# A nanobody interface on the UPF0102 protein D0T08_13225

The target is the UPF0102 protein D0T08_13225 from Emticicia: MAQHNETGNKAEEIAADFLIKKGYTILTRNYVFGKGEIDIIAKKDNWLIFVEVRARTEVIYGFPEQTISKAKASLIMKTAENYVYQKDWRGKIRFDIIAIIVGKNFEIRHFEDVFF

The starting nanobody is: EVQLVESGGGLVQPGGSLRLSCAASGRISSDYIMAWFRQAPGQEREFVAGILLKYRLPLYADSVRGRFTNSRDNSKNTLYLQMNSLRAEDTAVYYCAAARDDFTTIEELKRTIEYWGQGTLVTVSS

The two are predicted to dock like this:
Amino acid sequence: MAQHNETGNKAEEIAADFLIKKGYTILTRNYVFGKGEIDIIAKKDNWLIFVEVRARTEVIYGFPEQTISKAKASLIMKTAENYVYQKDWRGKIRFDIIAIIVGKNFEIRHFEDVFF
Amino acid sequence: EVQLVESGGGLVQPGGSLRLSCAASGRISSDYIMAWFRQAPGQEREFVAGILLKYRLPLYADSVRGRFTNSRDNSKNTLYLQMNSLRAEDTAVYYCAAARDDFTTIEELKRTIEYWGQGTLVTVSS
Repeated sequence: MAQHNETGNKAEEIAADFLIKKGYTILTRNYVFGKGEIDIIAKKDNWLIFVEVRARTEVIYGFPEQTISKAKASLIMKTAENYVYQKDWRGKIRFDIIAIIVGKNFEIRHFEDVFF
Repeated sequence: EVQLVESGGGLVQPGGSLRLSCAASGRISSDYIMAWFRQAPGQEREFVAGILLKYRLPLYADSVRGRFTNSRDNSKNTLYLQMNSLRAEDTAVYYCAAARDDFTTIEELKRTIEYWGQGTLVTVSS
């Protein structure tokens, strides 16, 4: 069950602005299909990027996908498939994680092309 | 264009409280952070607390989390730092600061500060 967190909502806004500053175009936020949700869907060049935003109070060690359950990863992938089909997207796709650390330190980490 | 003026420093006993104020002259854009740094004798300036204005998101150094609370009064263009449970280690000159919020780490923020106040001395002593 996702914890309701004002810091988490602000983290999504911070992540979207960060992507815009890096030259991404934000297409949709909080895209829902069935029980799945994708935090940010963005585009850069011929890449469609599905972004999971993680708000944390401390630095995460290890692989970033370890913070996402297999069930959630499956929902994300199914939701992305729906978006690709609905938009008839024929380019490349990528799954990214953006971690916003707001606790012992402040840091934005962008993990490109992660596996679920 | 922007001047930052701190006030509220002073002498206080351990366990005591102080409230610092930072009045800003001129307009600070919502794409800025307003922050507190401090400098103890023989040390470099260190980040204490800040607010990312666009997101109204408070940030705290680990050493002050749970003891200090920052806040902003938009109507008075003023940043506050409520300091509770003060310790001798909190003795420092406290500086108000402002920068654009396009940093990705606190270390980067420190290097990009555009406006510094003159500082207000906080002494925690028995």

The site has two parts: a helical face carrying target K10, E13, I14, D17, F18 and K21, and a stretch of strand and loop from target V102 to I108. The nanobody meets it mainly through CDR2 and CDR3. Numbering is sequential along each chain and follows no antibody scheme. Every structure and binding outcome described here is computed, and none has been measured. Each mutant is built from the current lead, initially the starting nanobody, and compared with it.

## CDR2 and CDR3 across the site

The L57R variant, altered in CDR2, is predicted to be a much weaker binder than the current lead. Binder L57 rests against target V102, whereas the arginine mutant cannot be placed reliably on the target. A long, charged side chain probably suits this nonpolar contact poorly, especially with target K10 nearby.

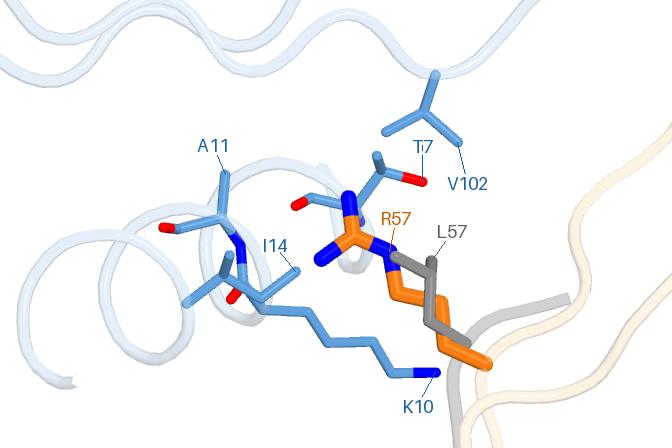
L57R overlaid on the earlier pose near target K10, I14 and V102, with the old side chain gray, the new one orange and target residues blue. Dashes in these pictures mark polar contacts in a single prediction; a bond that most other predictions lack is treated as absent in the text.

For T105G in CDR3, the computed effect on binding is unfavorable. Binder T105 lies against target E107, and with glycine no dependable pose emerges. Glycine removes the side chain and frees the backbone, either of which could unsettle this part of the loop.

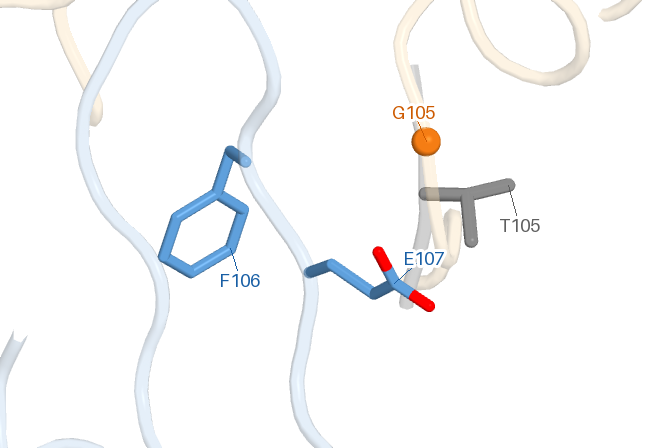
T105G beside target F106 and E107.

Versus the current lead, the CDR2 mutant Y55R is expected to bind far worse. Binder Y55 lies across target E13 and I14, hydrogen-bonds to target D17, and reaches target K10 through its backbone. The mutant's position on the target is uncertain. Arginine could in principle pair with the acidic residues, but apparently cannot stand in for the flat ring and its hydroxyl.

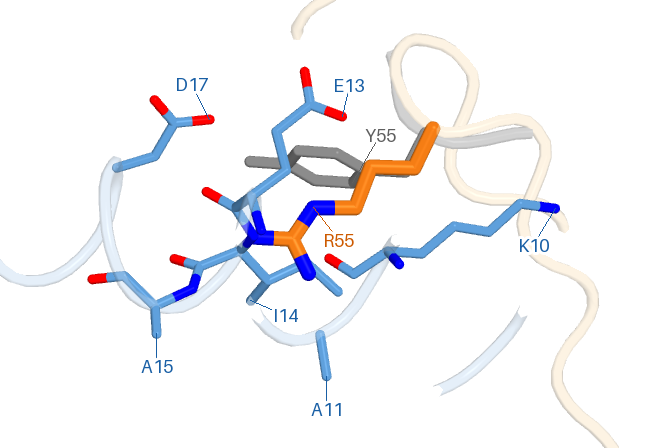
Y55R overlaid on the earlier pose, with target K10, E13, I14 and D17.

## CDR3 beside target K21 and E107

Once D101N is introduced, the predicted interaction strengthens, and this mutant becomes the current lead. Binder D101 forms a salt bridge with target K21, while N101 hydrogen-bonds to that lysine through its backbone. Binder D31 and D102 now form salt bridges with K21, in D102's case replacing simple packing. Binder R65 stops packing against target G103 but keeps its hydrogen bond there. Removing one of several neighboring negative charges may let the others settle around the lysine.

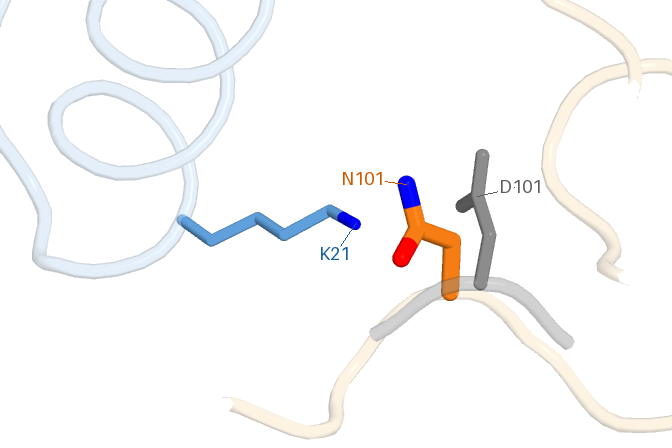
D101N beside target K21.

The T105N variant engages the target more strongly than the current lead in the prediction, and is carried forward along with D101N. Asparagine lies against target E107 just as threonine does, so the contacts do not explain the gain. Taken with the glycine mutant, the result suggests that a small polar side chain is useful here.

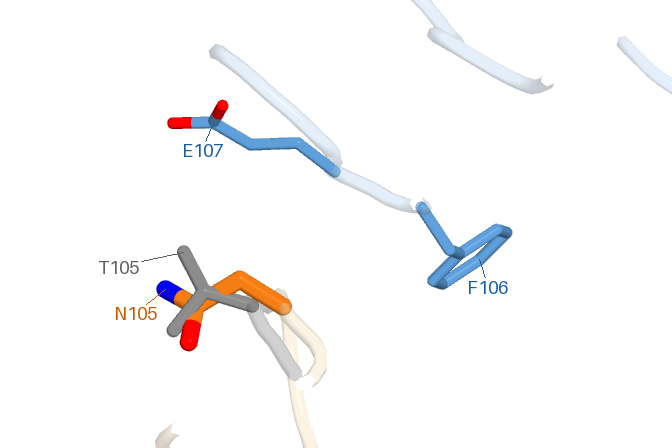
T105N with target F106 and E107.

## The CDR2 loop

The L57F variant is modelled as a far weaker binder than the current lead. In the lead, binder L57 touches target K10 and V102. Phenylalanine keeps both and also reaches target T7 and I14, but binder L52 loses its contact with target F106. The larger ring may shift the loop away from F106, illustrating that a broader footprint at one position can come at a neighbor's expense.

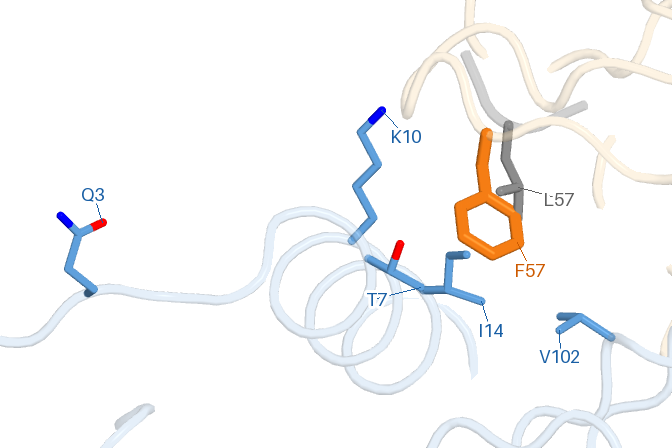
L57F among target T7, K10, I14 and V102.

K54D has a strongly unfavorable predicted effect on binding. Binder K54 forms a salt bridge with target D17, and the mutant yields no trustworthy pose. Reversing the charge removes that pairing and would bring a carboxylate toward target D17 and E13, so repulsion is a likely cause.

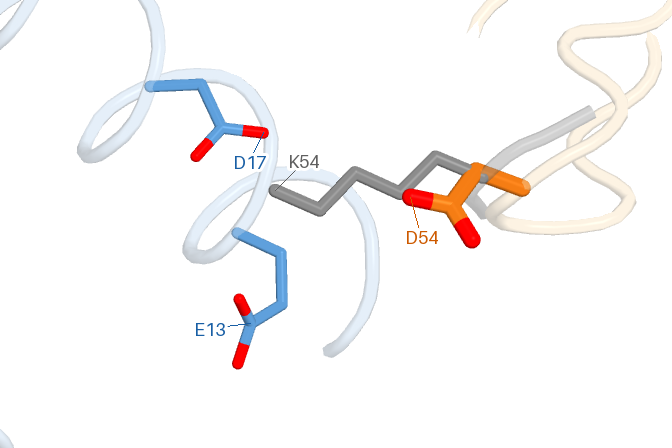
K54D near target E13 and D17.

Compared with the current lead, Y55I is predicted to bind much worse. Here binder Y55 lies against target K10, E13, I14 and D17, with its hydrogen bonds to K10 and D17 in place. The isoleucine mutant has no well-defined placement. Hydrophobicity alone seems insufficient, since this short, branched side chain offers neither the ring's reach nor a hydroxyl for D17.

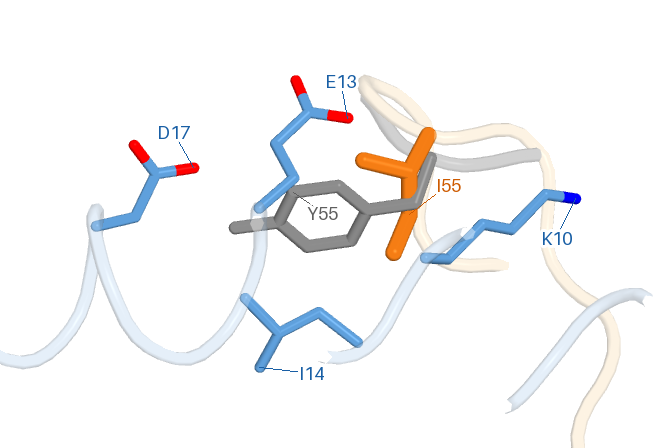
Y55I overlaid on the earlier pose, facing target K10, E13, I14 and D17.

With P58A in place, the computed interaction persists essentially unaltered, and the lead keeps its proline. Neither residue makes a consistent contact with the target. The loop does not appear to depend on proline's rigidity at this position.

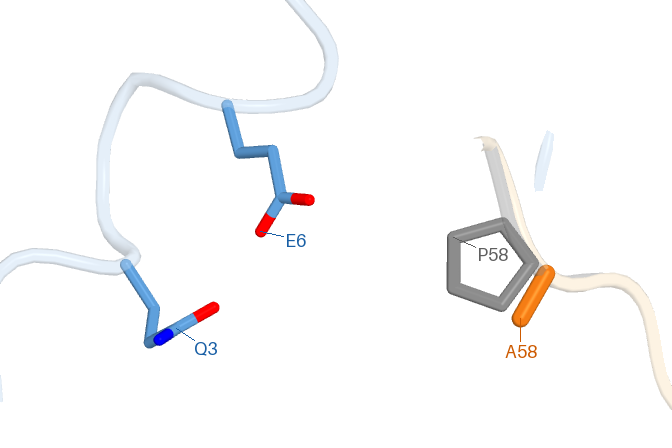
P58A shown with target Q3 and E6.

## Around target F106 and the helical face

The F103L variant, altered in CDR3, is predicted to engage the target far less strongly than the current lead. Binder F103 packs against target F106, and with leucine the complex cannot be modelled with confidence. Leucine is still nonpolar, so what it lacks is probably the size or flat aromatic surface needed against the target's ring.

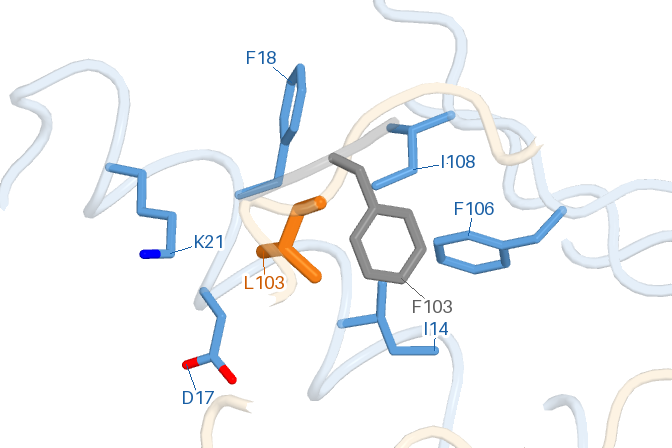
F103L amid target I14, F18, K21, F106 and I108.

The CDR2 variant L52K is expected to be a much weaker binder than the current lead. Binder L52 also leans on target F106, and the lysine mutant finds no reliable pose. Placing a charge in this nonpolar cluster would likely mean stripping away its water without offering it a partner.

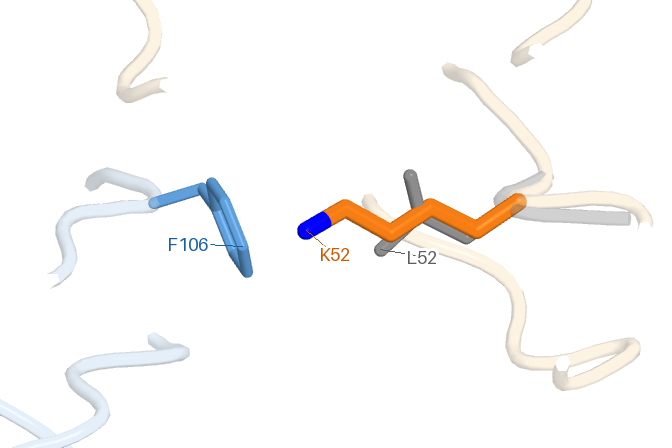
L52K overlaid on the earlier pose beside target F106.

D31N, in CDR1, has no appreciable effect on predicted binding and is not adopted. Binder D31 forms a salt bridge with target K21, whereas asparagine makes no lasting contact. That bridge therefore seems dispensable, perhaps because binder D102 can also pair with the lysine.

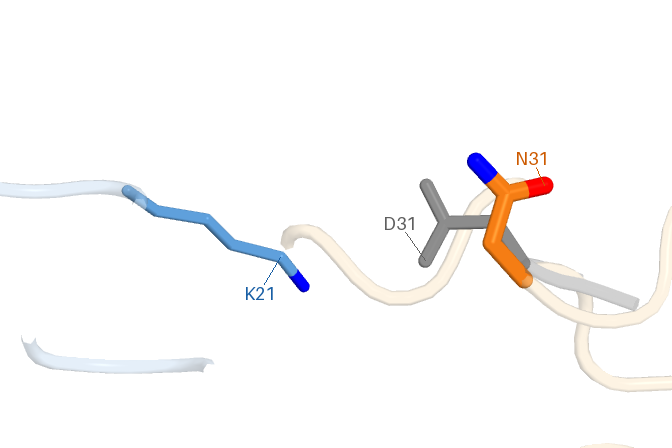
D31N near target K21.

Against the current lead, the CDR2 mutant L59M binds far worse in the model. Methionine preserves the contact that binder L59 makes with target F106, and binder F103 gains contacts with target F18 and I108. However, binder R65 loses its hydrogen bond to the backbone of target G103, and the backbone hydrogen bond between binder T104 and target I108 disappears. The longer side chain may shift the nanobody enough to break these geometrically demanding bonds, a loss the added packing apparently does not offset.

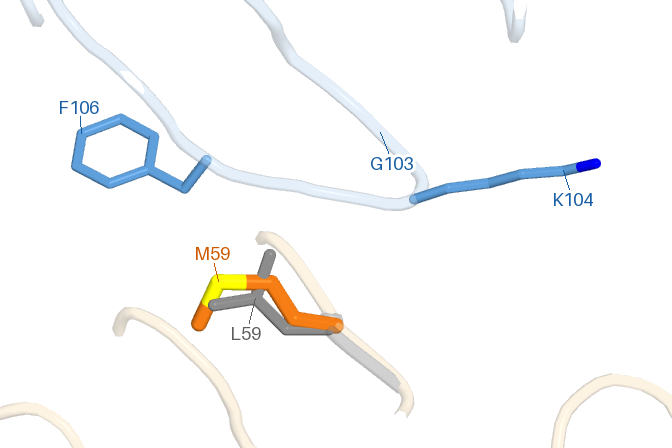
L59M with target G103, K104 and F106, the earlier binder overlaid on the new pose.

Once L52M is introduced in CDR2, the modelled interaction strengthens, and the mutant becomes the current lead. Methionine sits against target F106 as leucine does, so the contacts alone do not account for the improvement. Its flexible, sulfur-containing chain may fit the ring more closely while remaining uncharged, unlike lysine. The same exchange thus has opposite predicted effects at binder positions 52 and 59, although both touch F106.

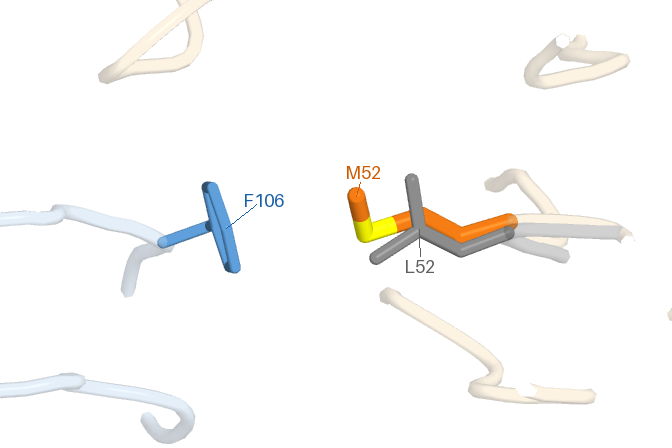
L52M against target F106.

The Y55K variant is computed to engage the target much less strongly than the current lead. Binder Y55 still covers target E13, I14 and D17 and hydrogen-bonds to K10 and D17, while the lysine mutant cannot be positioned with any certainty. As with arginine, a positive charge near the acidic residues seems a poor exchange for the tyrosine's shape and hydroxyl.

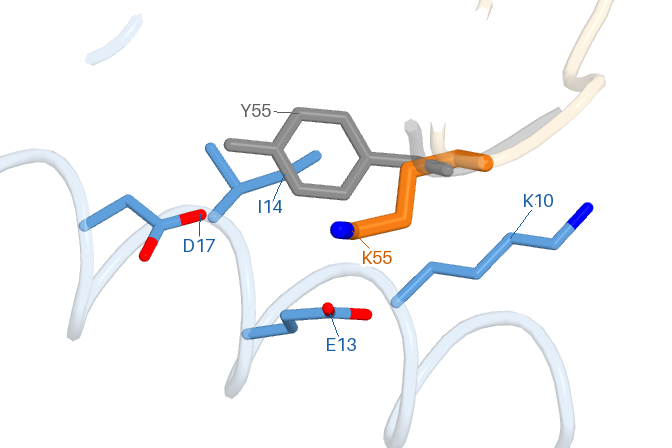
Y55K overlaid on the earlier pose, with target K10, E13, I14 and D17.

## The resulting complex

The best design overall carries L52M, D101N and T105N: EVQLVESGGGLVQPGGSLRLSCAASGRISSDYIMAWFRQAPGQEREFVAGIMLKYRLPLYADSVRGRFTNSRDNSKNTLYLQMNSLRAEDTAVYYCAAARNDFTNIEELKRTIEYWGQGTLVTVSS

It is predicted to bind far better than the starting nanobody, although its interface is modelled with only moderate confidence. Binder N105 no longer shows a steady contact with target E107 in this model, so the basis of its contribution remains open.

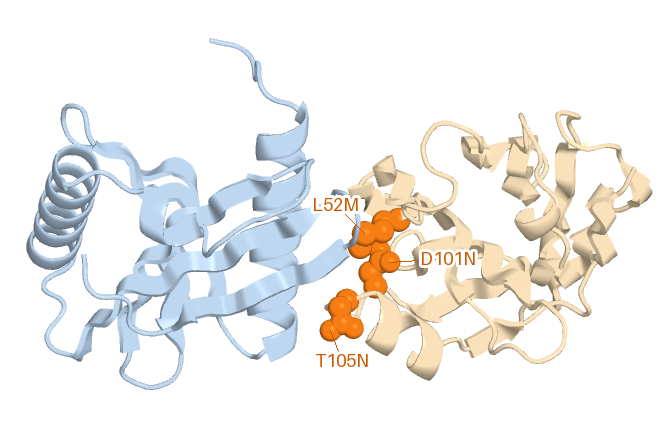
The final complex, with the target pale blue, the binder pale orange and the side chains that differ from the start as orange spheres.

## What the target asks of a binder

On the helical face, the predictions favor tyrosine at binder position 55, covering target E13 and I14 and hydrogen-bonding to D17, together with lysine at 54 to pair with D17. Near target K21 they favor neutral asparagine at binder 101, with binder D102 supplying a salt bridge. Binder positions 31 and 58 tolerate the mutations tried.

Around target F106, they favor closely fitted nonpolar side chains: methionine at binder 52, leucine at 59 and phenylalanine at 103, alongside the untested binder I106. Leucine is preferred at binder 57 against target V102, and asparagine at binder 105. The hydrogen bonds from binder R65 to target G103 and from binder T104 to target I108 appear worth preserving, though neither binder residue is mutated directly.

The predictions argue against positive charge at binder 52, 55 or 57, negative charge at 54, aliphatic replacements for the rings at 55 and 103, a bulky ring at 57, methionine at 59 and glycine at 105. Added packing is not favored where it comes with the loss of existing contacts along the target's G103 to I108 stretch.